The target was a bacterial zinc ribbon domain-containing protein.

Target sequence: MRGRMLPCERCGRMVTIRSKGLCPACRAKELPPKERAAIRVKAKPKGKSLAVFFGAHVARLSMTRRSATGAYIPCPGVSNICHLYPKRKYKSVAEDNDNIIYLTADEHTRFDYLLDTMDFDRLLEEFGDTWLLVAKKMRDLAPRVEEAGKLKTRLLSWIEENKDYF

Starting minibinder: SDEELAELIKEVVEENPEALSIFMLAALIIESGGRSRAARENEELLERMLEENEDEFLREMFEFLRERDMAETVLEVYERVQ

This is the structural model for those sequences.
């Protein structure tokens, strides 16, 4: 149901949404955006939240709408923001921009499965040059990954065994 | 009026670059009409971001942009500030 139209107390415009009696445009003019924006920047935690991290990536993806494989992404969302080292286990890089690649939802699901099983040969077969790019990114990121785990060790071994592809 | 809103969006983004991401998510939600899985995910994400910022102004602007179907205006601002 569309809301009832009510007049803005400042400009008289008939609007469906008012805050403190004002339409959004008049309400915004009362708030000093520079000062509010500065206050919010100062108040934000030093470590950015995961929500802000994902939001920035979704926004960036929306400008190109292309996965790393070149596939089109018509409606960018969180499912398209793929962590290389999974965020649940590798919290030290969960909010690291170098730990992100953009994939279609279907590609992301397949990538996560193959990476979880450490099937690097199948990743190469199915993702081709995109997997080689990803493997290099994960190698370069590895010194910053603080968590213990088999993924880092097995990946580095696989890269060495397959260095002719790089 | 739409031009005034675009100017306000630019002003807010100049002072708080993270607001740009909020506006861009709003544009994606509006563009989709809120019906896709991605749009639902983006709504949940945007709500989380608005809660963390506790800025009634940005929430009011999102609702205004949604009602007016102004995704293209937000996109134009995004392109200009890049």

Every structure and outcome here was computed, with nothing measured in a lab.

The variant with alanine in place of Leu28 and lysine in place of Glu67 showed far poorer predicted binding. Leu28, on the binder's second helix, had rested against the target's Ser62 and Pro76, while Glu67 had no stable partner. No reliable pose emerged. Shortening the leucine probably left a cavity, though the charge reversal may also have mattered.

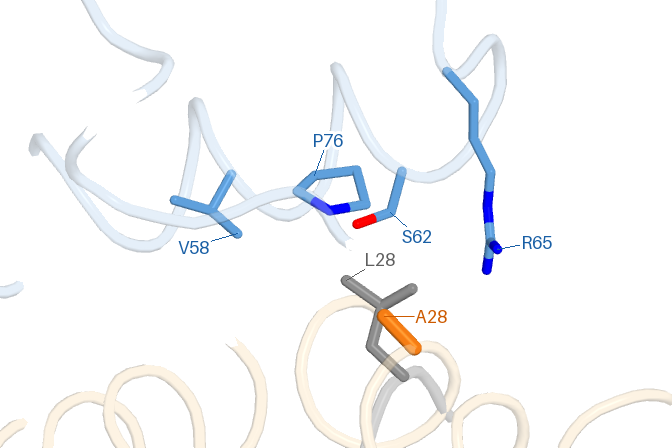
Alanine in place of Leu28, near the target's Ser62 and Pro76, with the old side chain gray, the new one orange and target residues blue. Only one of the repeated predictions is pictured each time, with dashes for its possible hydrogen bonds; the text goes by what most predictions agree on, which may be fewer bonds.

Glutamine in place of Glu15, with alanine in place of Leu25, was predicted to reduce affinity sharply. The binder's Glu15 had made no lasting contact, but Leu25, on helix two, had touched the target's Val58. The complex could not be modelled reliably, perhaps because alanine offered too little hydrophobic surface.

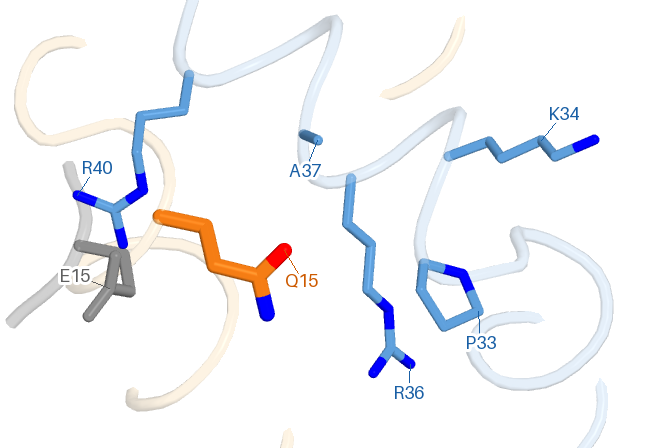
Glutamine in place of Glu15, with the target's Pro33, Lys34, Arg36, Ala37 and Arg40.

With leucine in place of Ala38 and valine in place of Glu41, predicted affinity fell far below the baseline. On the binder's third helix, Ala38 had sat against the target's Cys75, and Glu41 had hydrogen-bonded to the backbone of the target's Ser79. The pose became uncertain. Leucine may have crowded the site, and valine's side chain could not hydrogen-bond.

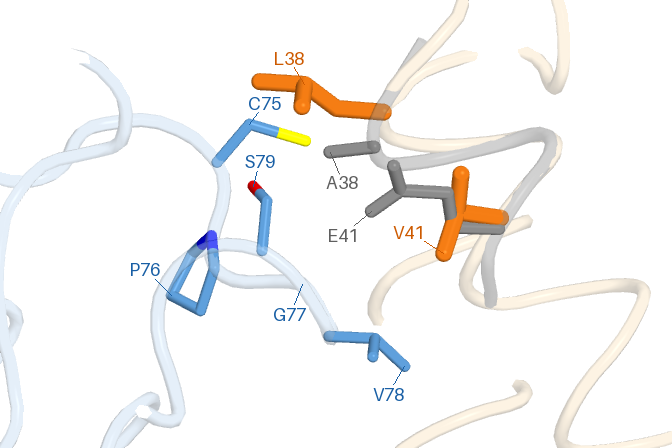
Leucine in place of Ala38 and valine in place of Glu41, laid onto the earlier pose beside target residues Cys75 to Ser79.

Giving the binder aspartate in place of Glu52 and glutamate in place of Phe64 improved predicted binding. Position 52 traded a hydrogen bond to the target's Ser49 for a glancing contact with its Lys48. On helix four, Phe64 had lacked a partner, whereas glutamate formed a salt bridge with the target's Arg13 and touched its Pro24. The binder shifted, and its Asn16 reached the target's Arg40. The charge pairing plausibly helped, although neither mutation was tested alone. Both entered the baseline.

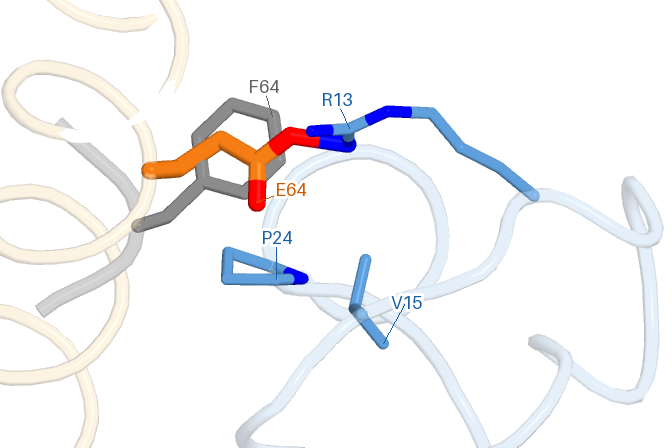
Glutamate in place of Phe64, with the target's Arg13, Val15 and Pro24.

Between that baseline and a variant with proline in place of Glu41 and tyrosine in place of Glu54, the better predicted binder was the baseline, by far. The binder's Glu41 had grazed the target's Val78 and Ser79, and Glu54, in a loop, had lain against the target's Lys42. No dependable pose was found. Proline could have distorted helix three, while tyrosine removed a favorable charge.

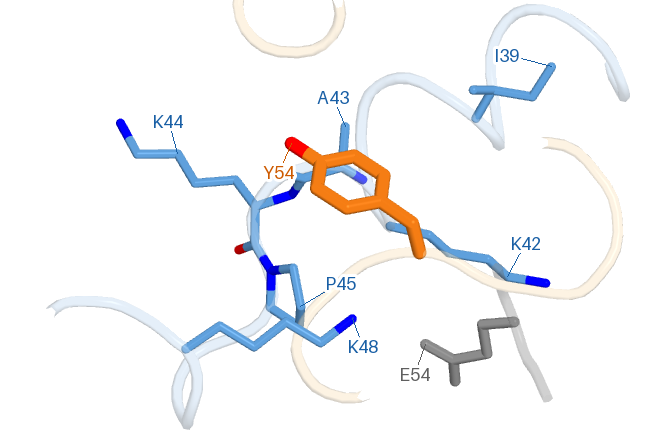
Tyrosine in place of Glu54, laid onto the earlier pose near the target's Lys42, Lys44 and Lys48.

The variant with histidine in place of Asn42 and leucine in place of Glu56 showed much weaker predicted binding. Asn42, on helix three, had hydrogen-bonded to the backbone of the target's Pro76, whereas Glu56 had only brushed the target's Ser19. With no trustworthy pose to inspect, I could only suspect that histidine's ring fitted poorly where the small amide had bonded.

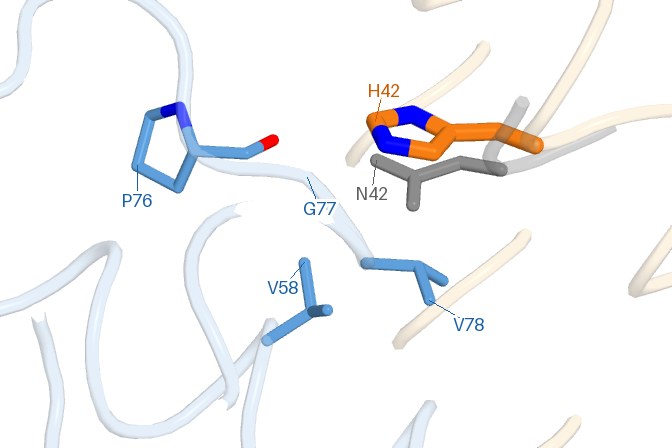
Histidine in place of Asn42, with the target's Val58, Pro76, Gly77 and Val78.

Valine in place of Leu25 was predicted to enhance affinity greatly. Leucine had met the target's Val58, but valine settled against its Gly55. The binder's Tyr78 also regained contact with the target's Ala59, while its Glu54 left the target's Lys42. Glycine leaves a helix surface exposed, and valine may have covered it more snugly than leucine while retaining bulk that alanine lacked. This mutation joined the baseline.

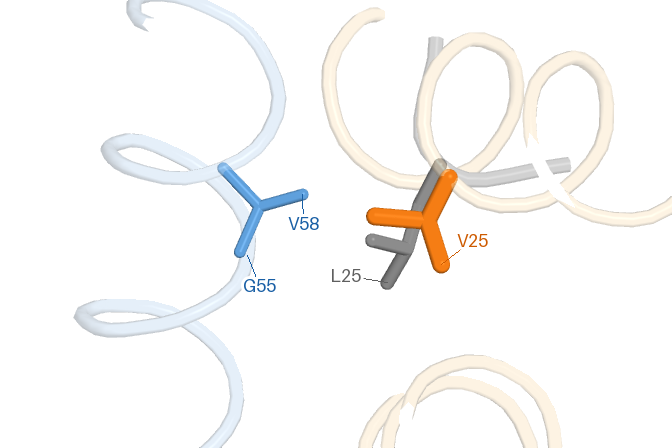
Valine in place of Leu25, with the target's Gly55 and Val58.

With tyrosine in place of Arg59, predicted affinity fell. The arginine, on helix four, had just reached the target's Ile17, and tyrosine found no steady partner. As the binder shifted, its Glu4, Leu8 and Glu11 lost the target's Lys29, Ala28 and Arg36, respectively. The cost therefore seemed to arise on helix one, away from the mutation.

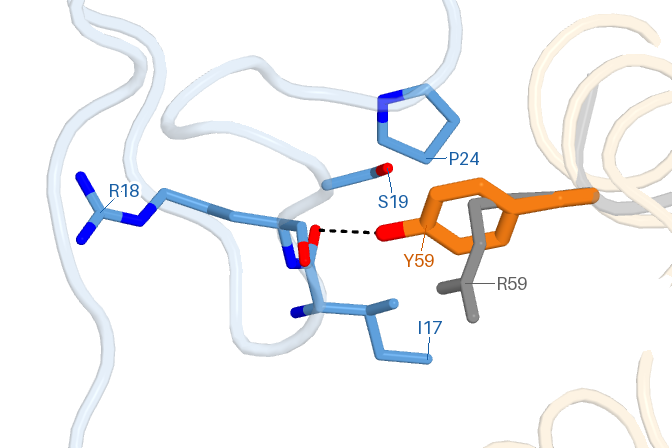
Tyrosine in place of Arg59, with the old binder laid onto the new pose near the target's Ile17, Arg18 and Ser19.

Introducing serine in place of Arg68 and leucine in place of Glu79 brought a large predicted loss of binding. Serine removed a positive charge from near the target's Arg13, and leucine, on helix five, kept glutamate's contact with the target's Met63. Those local changes did not explain the loss. However, the pose moved, and the binder's Glu4 and Asn16 parted from the target's Lys29 and Arg40.

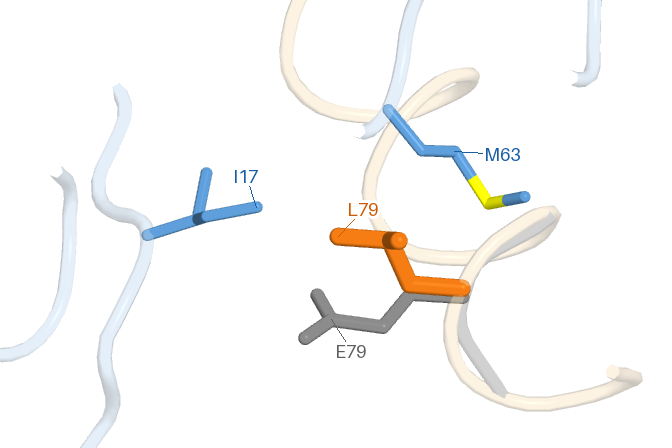
Leucine in place of Glu79, with the old binder laid onto the new pose and the target's Ile17 and Met63.

Offered threonine in place of Glu18 and arginine in place of Glu47, the prediction preferred the baseline. Threonine, on helix two, kept the contact with the target's Val52 and added its Pro45, while position 47 stayed unengaged. The binder shifted and lost contacts from helices one and four. Removing two acids may have been unfavorable against a target so rich in lysine and arginine.

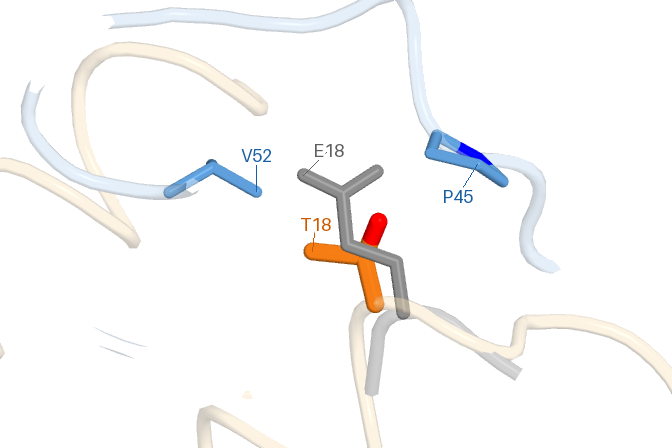
Threonine in place of Glu18, with the old binder laid onto the new pose and the target's Pro45 and Val52.

The variant with leucine in place of Phe57 and phenylalanine in place of Leu75 showed better predicted binding. On helix four, Phe57 had touched the target's Arg27, Ala28 and Ile39, and leucine kept only Arg27. On helix five, the previously unengaged position 75 now skimmed the target's Ser62, Met63 and Arg65. The binder's Glu4 switched its salt bridge from the target's Lys29 to Arg13. These contacts did not clearly explain the gain or assign it to either mutation, and both were carried forward.

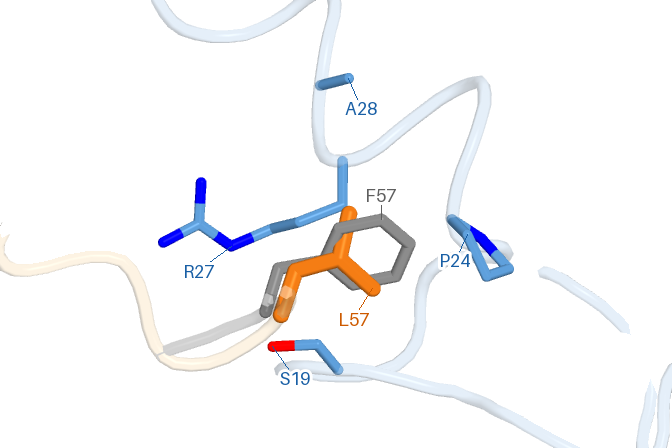
Leucine in place of Phe57, with the old binder laid onto the new pose near the target's Arg27 and Ala28.

Asparagine in place of Glu4, with tyrosine in place of Phe75, came out roughly neutral for predicted affinity. Asparagine gave up the salt bridge to the target's Arg13, while tyrosine hydrogen-bonded to its Arg65. The changes may have cancelled, or both may have mattered little. The baseline stood.

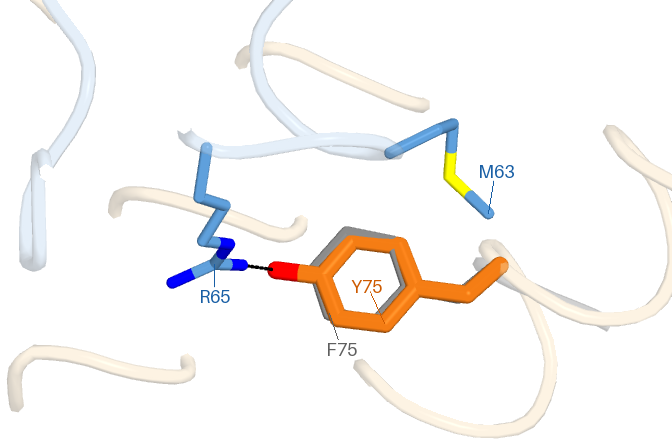
Tyrosine in place of Phe75, with the old binder laid onto the new pose and the target's Met63 and Arg65.

With aspartate in place of Glu11 and tryptophan in place of Arg48, predicted affinity stayed about level. Neither acid at position 11 held a contact. On helix three, Arg48 had touched the target's Ala51, and tryptophan added the target's Leu50, Phe54 and a hydrogen bond to its Gly47 backbone. The ring evidently had room, but the broader contact brought no net gain, and neither mutation was kept.

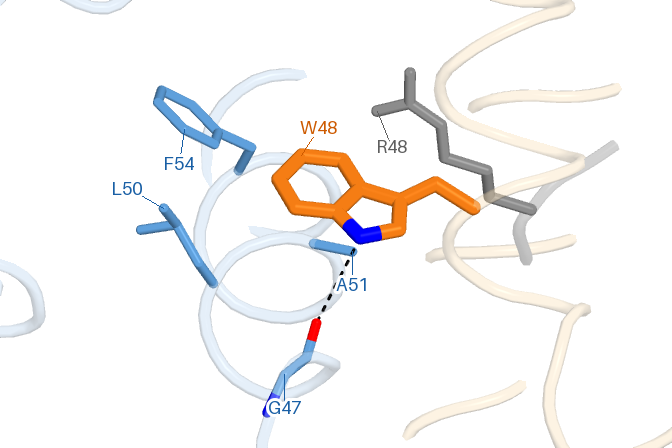
Tryptophan in place of Arg48, with the target's Gly47, Leu50, Ala51 and Phe54.

Putting lysine in place of Glu56 and proline in place of Leu57 made no real difference to predicted binding. The pose shifted, with position 56 losing light contacts to the target's Ser19, Lys20 and Arg27, and position 57 also leaving Arg27. This end of helix four apparently contributed little, and proline is often tolerated near a helix's start. The baseline remained.

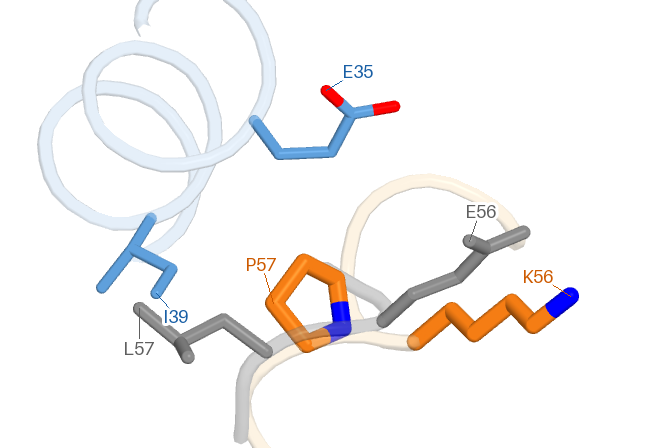
Proline in place of Leu57 and lysine in place of Glu56, with the old binder laid onto the new pose and the target's Glu35 and Ile39.

Between the baseline and a variant with glutamine in place of Glu41, neither was the clearly better predicted binder. Both side chains grazed the target's Val78 and Ser79, and glutamine also brushed its Gly77. The charge thus seemed dispensable, although the baseline kept its glutamate.

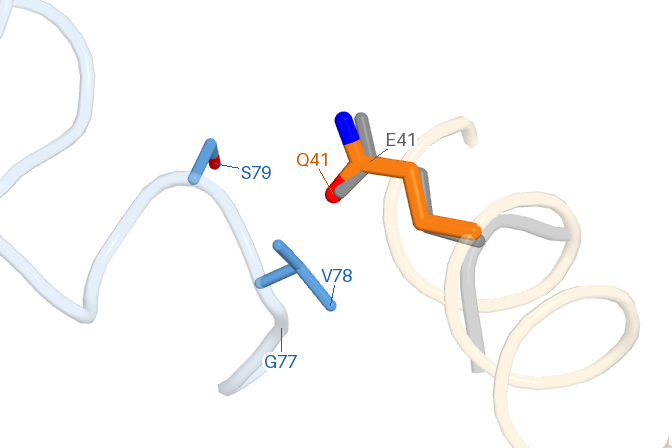
Glutamine in place of Glu41, with the target's Gly77, Val78 and Ser79.

The variant with lysine in place of Asp55 and isoleucine in place of Glu79 showed poorer predicted binding. Loop position 55 had no stable contact either way, and isoleucine still lay against the target's Met63. The pose shifted, but the contacts offered no explanation. Again, the binder had lost negative charge, which may have mattered.

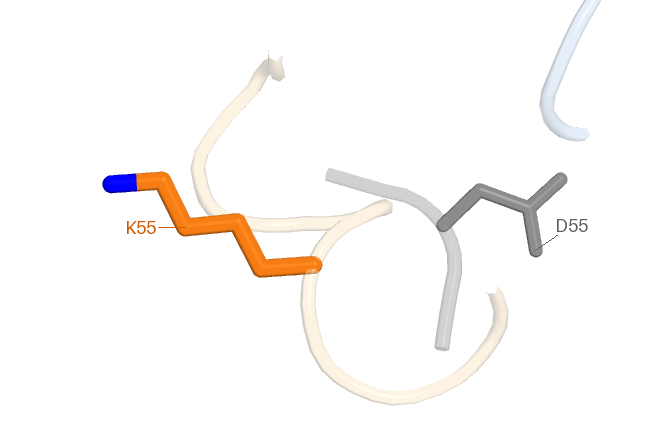
Lysine in place of Asp55, with the old binder laid onto the new pose and no target residue close enough to draw.

The best design therefore carried Val25, Asp52, Leu57, Glu64 and Phe75. It had a confidently modelled interface and far better predicted binding than the start.

Final minibinder: SDEELAELIKEVVEENPEALSIFMVAALIIESGGRSRAARENEELLERMLEDNEDELLREMFEELRERDMAETVFEVYERVQ

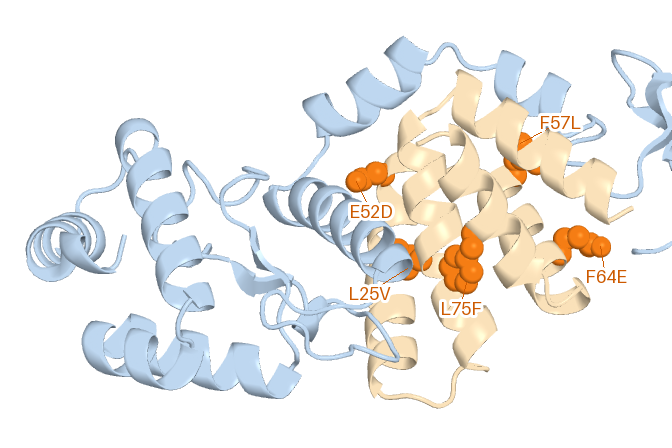
The final complex, with the target pale blue, the binder pale orange and side chains that differ from the start as orange spheres.

So what did this target want? The predictions favored hydrophobic cover along its helix from Ala51 to Met63, supplied by the binder's Met24, Val25, Leu28, Leu45, Met49 and Tyr78, with the clearest evidence for compact valine over the target's Gly55. Beside that helix, the target's Cys75 and Pro76 were met by the binder's small Ala38 and hydrogen-bonding Asn42. Around this core, the binder's Glu4, Glu18, Glu31 and Glu67 paired with the target's Arg13, Arg40, Arg65 and Arg2, respectively, while its Glu64 ended up against the target's Ile17.

On the binder, the predictions tolerated changes at positions 48 and 57, and glutamine at 41. They disfavored tyrosine at 59 and, on the weaker evidence of paired mutations, alanine at 25 or 28, larger residues at 38 or 42, valine or proline at 41, and hydrophobic replacements for Glu79.